# Designing a minibinder for a Pectobacterium exported protein

The target is an exported protein from Pectobacterium.

Target sequence: MFLKSMPIALSIFMFSAFSSANGKDDAVLTVAKMHAKISACGTSFDDDAEHKTTAKDIYLIDNDDYQKKYIVSWSGDLGCAGGSGTFGTIFTEISSANAAEYKYVVMNDDAFGMYGTNDNFMFNMRFVESVKQVAKDKFEIVSSDFSSEQCEDTGMNNFPSTKYKYTIAKDKKYTWGLESKVFLSCNNK

Starting minibinder: MEEVVEVRYPDGTYTEYTVKSDGDRYIVSRNGRSVEFSDEDEYLQMVDSVRYLALSNLERAQRLRRL

Co-folded model of the target and the binder:
Amino acid sequence: MFLKSMPIALSIFMFSAFSSANGKDDAVLTVAKMHAKISACGTSFDDDAEHKTTAKDIYLIDNDDYQKKYIVSWSGDLGCAGGSGTFGTIFTEISSANAAEYKYVVMNDDAFGMYGTNDNFMFNMRFVESVKQVAKDKFEIVSSDFSSEQCEDTGMNNFPSTKYKYTIAKDKKYTWGLESKVFLSCNNK
Amino acid sequence: MEEVVEVRYPDGTYTEYTVKSDGDRYIVSRNGRSVEFSDEDEYLQMVDSVRYLALSNLERAQRLRRL
Repeated sequence: MFLKSMPIALSIFMFSAFSSANGKDDAVLTVAKMHAKISACGTSFDDDAEHKTTAKDIYLIDNDDYQKKYIVSWSGDLGCAGGSGTFGTIFTEISSANAAEYKYVVMNDDAFGMYGTNDNFMFNMRFVESVKQVAKDKFEIVSSDFSSEQCEDTGMNNFPSTKYKYTIAKDKKYTWGLESKVFLSCNNK
Repeated sequence: MEEVVEVRYPDGTYTEYTVKSDGDRYIVSRNGRSVEFSDEDEYLQMVDSVRYLALSNLERAQRLRRL
């Protein structure tokens, strides 16, 4: 005869699953979120964002004994105008100031020269479809733009005719620049 | 306490930040937009970020002129 029974009801834990996320990723995203909050409206850090920025959008671009540097890709309306005309994908460079302290700061708020630091825009930030890091100092970005020899525009502002793959790389001046732009397809068939 | 920080870009344009603390409120403003921080440590980190960004942009402009 069993003299002892233990109730099974002991075990309803309200764990939020402990994120196995790196504490570094959380600190980098916190800085990116604070920057986005002051810089843009309707951002990928908002609670109601359709596509949220996560640790998958953090790219390590430099790692030495003294500091680590990251790019975070996120989205928002830099113009805060409410339409789609100033909404796009933004790239922000964040680094540790000291490897021993892990104090993260924004080092470049326009890492690829998209909005006020370069007269030659590398790609149209409004129509970014994908971002791929192919080396620490090199990115492949798929985006669309208007007007090309290959594709005819519809005249509608939200419907760019031409899809390209852009290769973005650091040059000898330690700045990001356009290495190549390759035609992929026409969007309007 | 209130401080204005100019973040200058190599092309000569700039963005202006205002950082403000009055003991109870911690506010950072940029181009007419403001964010209020409830946590002083987060506020100070944002202030540090703005100051480092200003210095980083000046250093980047100097490198571009040398090359």

Every structure and binding outcome here is computed, with nothing measured.

## The binder's helix and its neighboring strands

Trial 1 makes Ser49Phe+Tyr52Val in the binder's helix. Binding is predicted to drop sharply against the template, the best design so far. Ser49 hydrogen-bonds to the backbone of target Val106, whereas phenylalanine only packs there and against Met34 and His35. Valine scarcely reaches target Val105, tyrosine's partner, and the binder shifts.

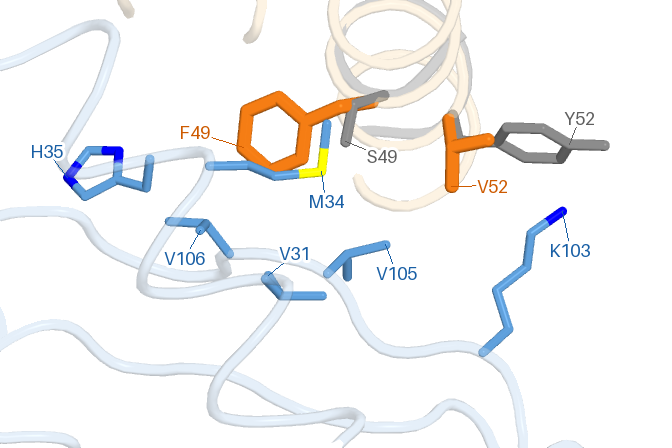
Ser49Phe+Tyr52Val near target Met34, Val105 and Val106, old binder overlaid on the new pose, with old side chains gray, new ones orange and target residues blue. These views use one predicted model apiece and draw its polar contacts as dashes; the text follows the consensus of the predictions, so the two can differ.

For trial 2, Met46Gln+Asn57Met, we'd expect much weaker binding than the template's. Met46 rests against target Met34 and Ile38, while Asn57 only grazes Met107. The variant has no reliable placement, but a polar amide may suit methionine's greasy site poorly.

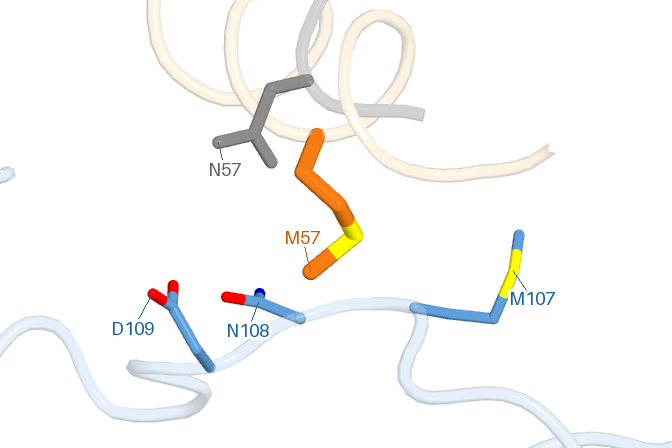
Asn57Met, overlaid on the earlier pose, near target Met107, Asn108 and Asp109.

Trial 3 builds Gln45Met+Tyr52Phe from the template, and it is the weaker binder in the prediction. Methionine trades glutamine's contact with target Met34 and hydrogen bond to the Tyr104 backbone for packing on Val31. Phe52 keeps target Val105 and adds Met107, so suspicion falls more on position 45.

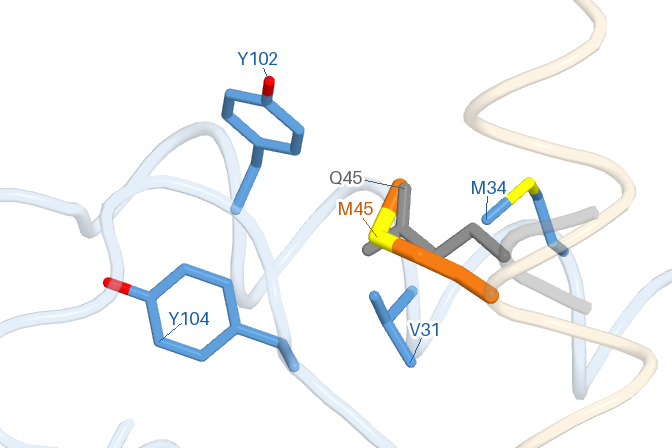
Gln45Met near target Val31, Met34 and Tyr104.

After Tyr17Arg+Asn57Asp in trial 4, the modelled interface is plausibly far less stable. Tyr17, on the second strand, lies against target Ile38, a surface that probably prefers a ring to a charge. No dependable pose emerges, and either substitution could be responsible.

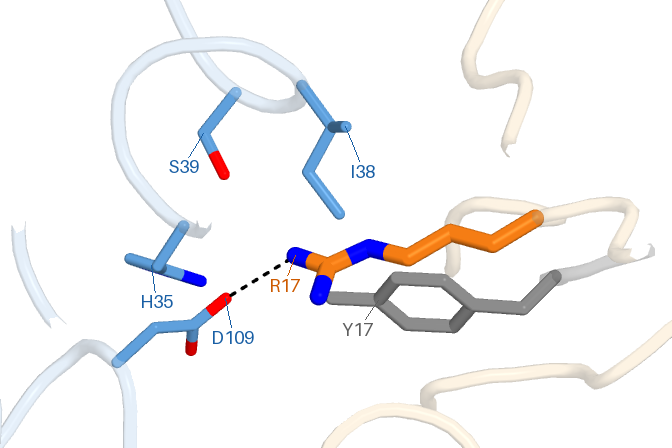
Tyr17Arg near target His35, Ile38 and Ser39.

Trial 5, Gln45Arg+Leu67Ala, likely binds more loosely, by prediction. Arginine gives up the hydrogen bond to target Tyr104 and lies against Lys103, whose salt bridge with binder Asp48 disappears. Like charges may be crowding each other. At the binder's tail, alanine keeps little of leucine's contact with target Lys173.

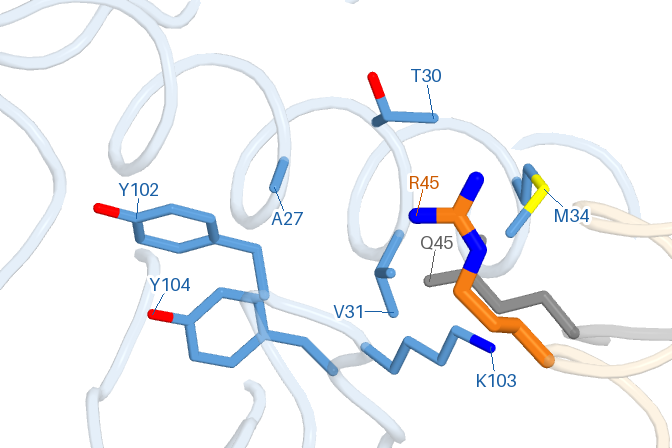
Gln45Arg near target Met34, Lys103 and Tyr104.

## The tail and the helix's contacts with the target backbone

The predicted change for trial 6, Arg63Thr+Leu67Ala, is essentially none. Both arginine and threonine merely brush target Lys173, and Ala67 lets go of it. The Asp48 salt bridge disappears again, so neither it nor the tail looks essential.

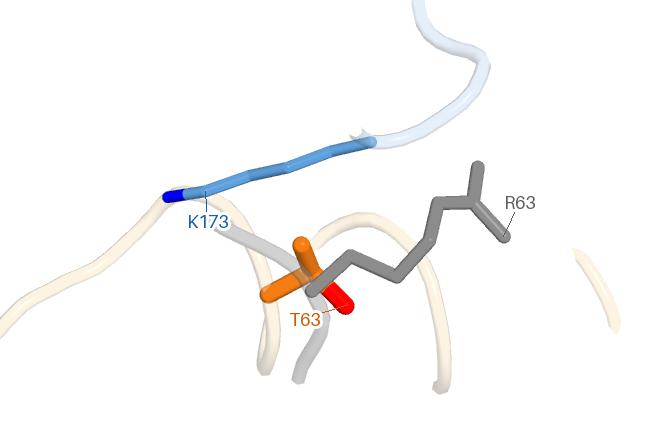
Arg63Thr near target Lys173, with the old binder overlaid on the new pose.

For trial 7, Arg33Met+Ser49Pro, we'd expect binding far below the template's. Arg33, on the fourth strand, hydrogen-bonds to the backbone of target Lys37 and Ala40, while methionine just leans on Cys41. Proline loses serine's bond to target Val106 and may distort the helix. The pose moves, as in the earlier trial at position 49.

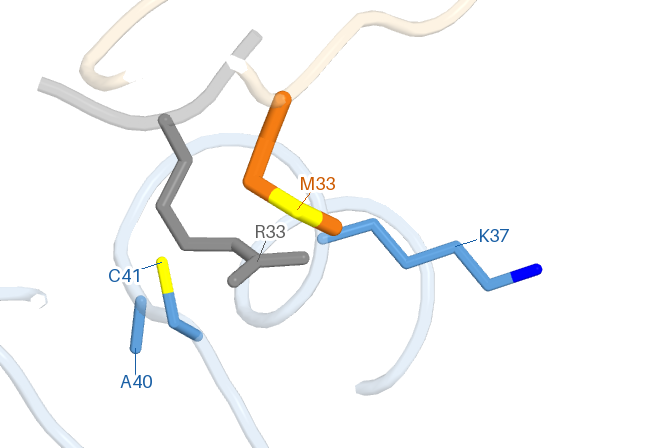
Arg33Met near target Lys37, Ala40 and Cys41, with the old binder overlaid on the new pose.

Trial 8 puts Ser56Val+Arg63Met on the template, giving a weaker predicted binder. Valine still touches target Met107 but has no hydroxyl to bond with its backbone. Met63 makes no lasting contact. Since position 63 has already tolerated a change, the missing hydrogen bond is the likelier cause.

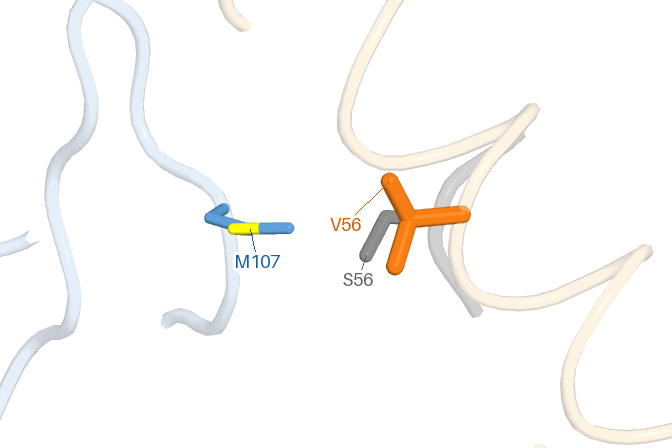
Ser56Val beside target Met107.

## The strands and helix around target Met34 and Ile38

With Val28Trp+Gln45Leu in trial 9, the predicted interface is plausibly much less stable. Tryptophan presses on target Ile38, which valine hardly reaches, while binder Arg30 loses its packing there, perhaps crowded out. Leucine contacts target Val31 and Met34 but drops the hydrogen bond to Tyr104.

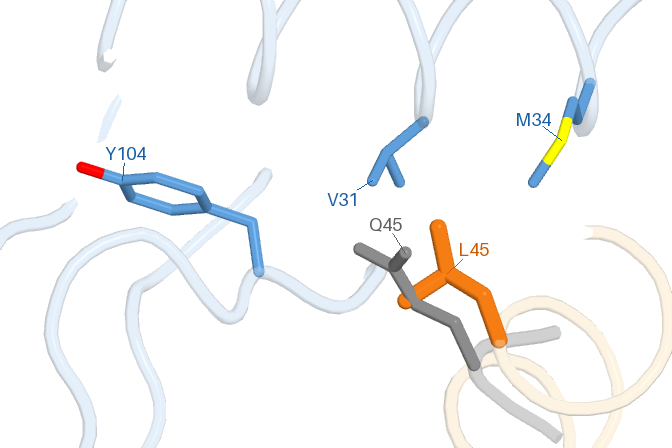
Gln45Leu near target Val31, Met34 and Tyr104.

Trial 10, Tyr9Ala+Arg30Phe, is predicted to bind far more loosely. Tyr9, on the first strand, hydrogen-bonds to target Asp109, and Arg30, on the third, lies across Ile38 and Ser39. Neither new side chain can donate a hydrogen bond, though with no trustworthy pose the cause remains uncertain.

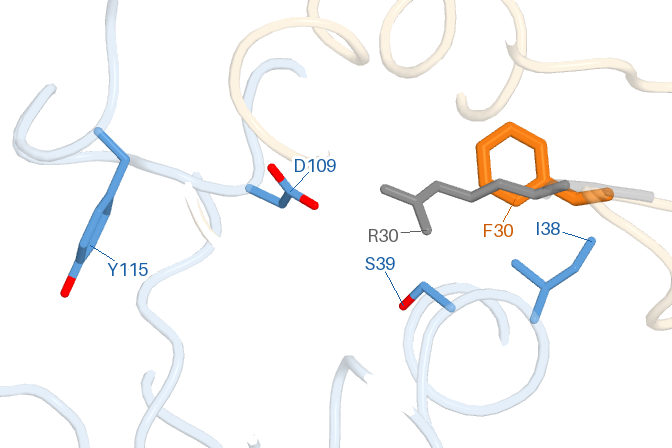
Arg30Phe near target Ile38, Ser39 and Asp109.

The predicted change for trial 11, Val35Ile+Asp48Ala, is an increase in binding, and this becomes the template. On the fourth strand, isoleucine keeps valine's contacts with target Lys37 and Ile38, and its extra carbon may fill the space better. Ala48 gives up the salt bridge to target Lys103 but favors a helix more than aspartate does. Either could help.

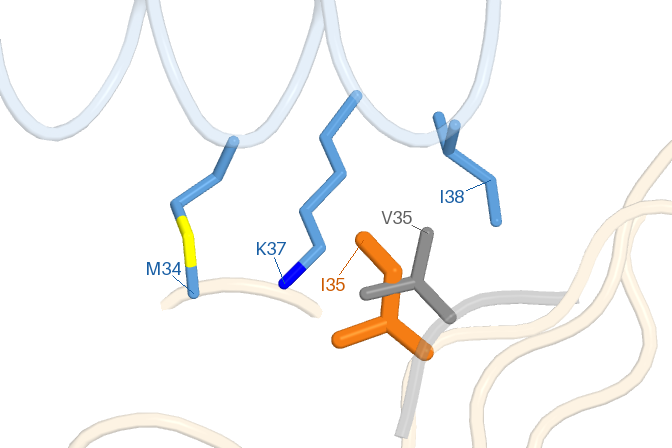
Val35Ile near target Met34, Lys37 and Ile38.

For trial 12, Tyr9Phe+Arg30His, we'd expect much weaker binding than the new template's. Without its hydroxyl, the ring at position 9 loses target Asp109 altogether. His30 retains arginine's packing on target Ile38 and adds a hydrogen bond to its backbone, which points toward the hydroxyl as the costlier loss, without isolating it.

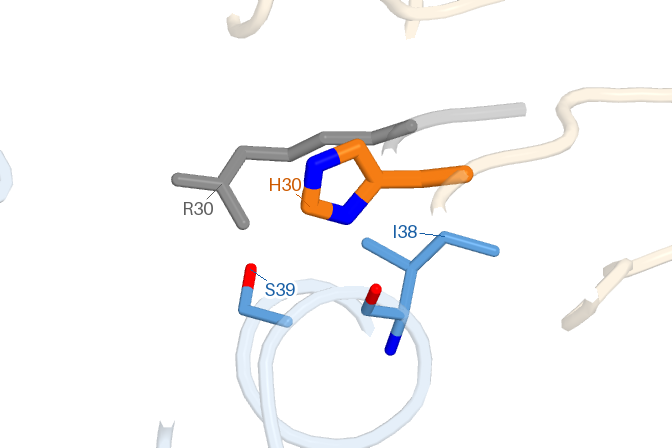
Arg30His beside target Ile38 and Ser39.

Trial 13 builds Met46Leu+Tyr52Gln from the template. It is the stronger predicted binder, and both substitutions carry forward. In this template Met46 contacts only target Ile38, whereas leucine covers Met34 too, plausibly a better hydrophobic fit. Glutamine keeps tyrosine's contacts with target Val105 and Met107, so a ring seems unnecessary there.

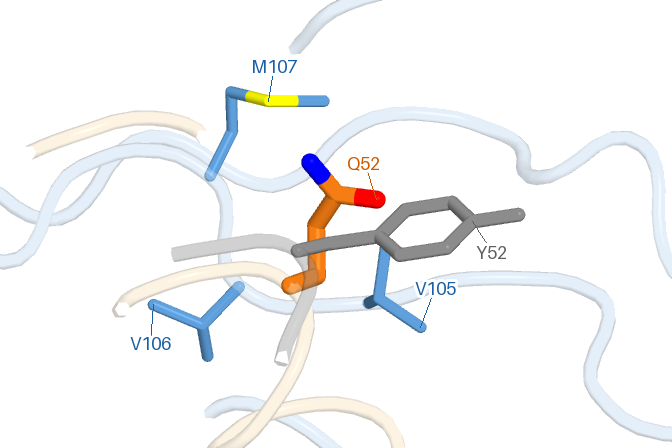
Tyr52Gln near target Val105, Val106 and Met107.

## Along target Met107 and around the margins

After Leu53Asn+Ser56Trp in trial 14, the modelled interface is plausibly less stable. Leu53 spans target Val106, Asn108 and Asp109, while asparagine loses Val106 and bonds to the Asp109 backbone. Tryptophan exchanges serine's hydrogen bond to target Met107 for packing on Asn108. A new salt bridge from binder Arg60 to target Asp110 apparently cannot compensate.

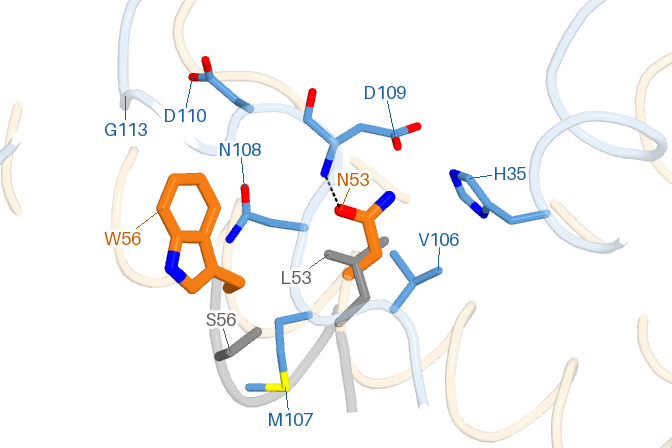
Leu53Asn+Ser56Trp near target Val106, Met107, Asn108 and Asp109.

Trial 15, Phe37Tyr+Leu67Ala, is predicted to bind about as tightly as the template. On the fourth strand, tyrosine only skims target Met34, where phenylalanine sits closely, apparently at little cost. Ala67 brushes target Lys173, which leucine no longer holds.

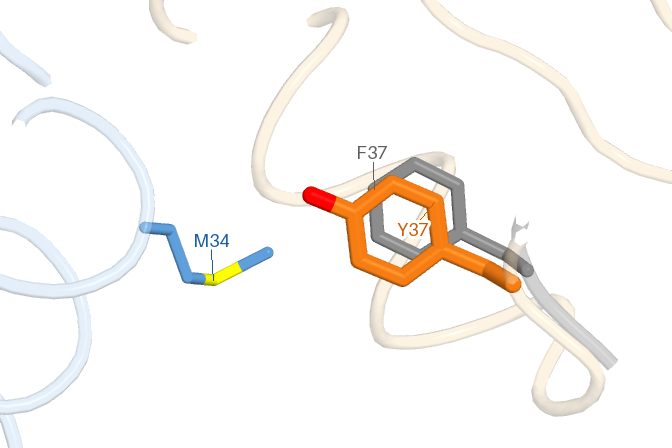
Phe37Tyr beside target Met34.

The predicted change for trial 16, Asp22Glu+Gln62Glu, is negligible. Neither the loop position nor the helix position makes lasting contact with the target, before or after.

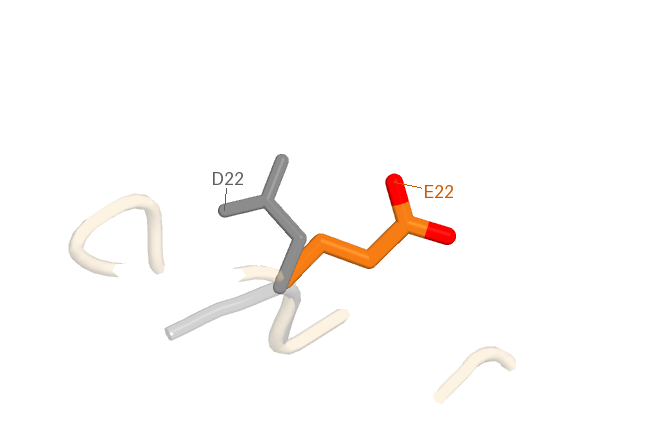
Asp22Glu, with no target residue close enough to draw.

## The whole interface

The best design comes from trial 13 and carries Val35Ile+Met46Leu+Asp48Ala+Tyr52Gln. It is predicted to bind far better than the start, with a confidently modelled interface.

Final sequence: MEEVVEVRYPDGTYTEYTVKSDGDRYIVSRNGRSIEFSDEDEYLQLVASVRQLALSNLERAQRLRRL

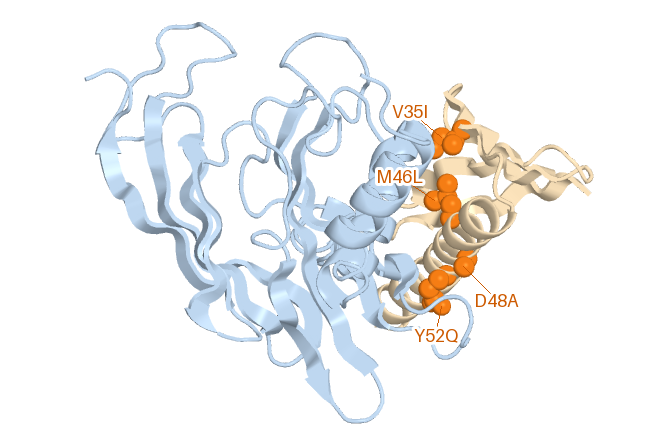
The final complex, target pale blue and binder pale orange, with side chains that differ from the start as orange spheres.

The predictions favor hydrophobic cover over the target's helix at Met34 and Ile38, supplied by binder Tyr17, Val28, Ile35, Phe37 and Leu46. Nearby, binder Arg30 and Arg33 hydrogen-bond to the target backbone at Lys37, Ser39 and Ala40.

Along target Val105 to Asp109, they favor small hydroxyl side chains at binder positions 49 and 56, bonding to the backbone of Val106 and Met107. Leucine at 53 and glutamine at 52 provide packing, Arg60 also bonds to Met107, and Tyr9 offers its hydroxyl to Asp109. Glutamine is favored at 45, although in the final model it packs on target Val31 and Tyr102 without its original hydrogen bond.

Because substitutions came in pairs, individual roles remain inferences. The predictions argue against removing those hydroxyls, putting polar or charged groups on the hydrophobic patch, or introducing tryptophan at 28 or 56. The salt bridge to target Lys103 looks dispensable, and binder positions 22, 62, 63 and 67 appear to matter little.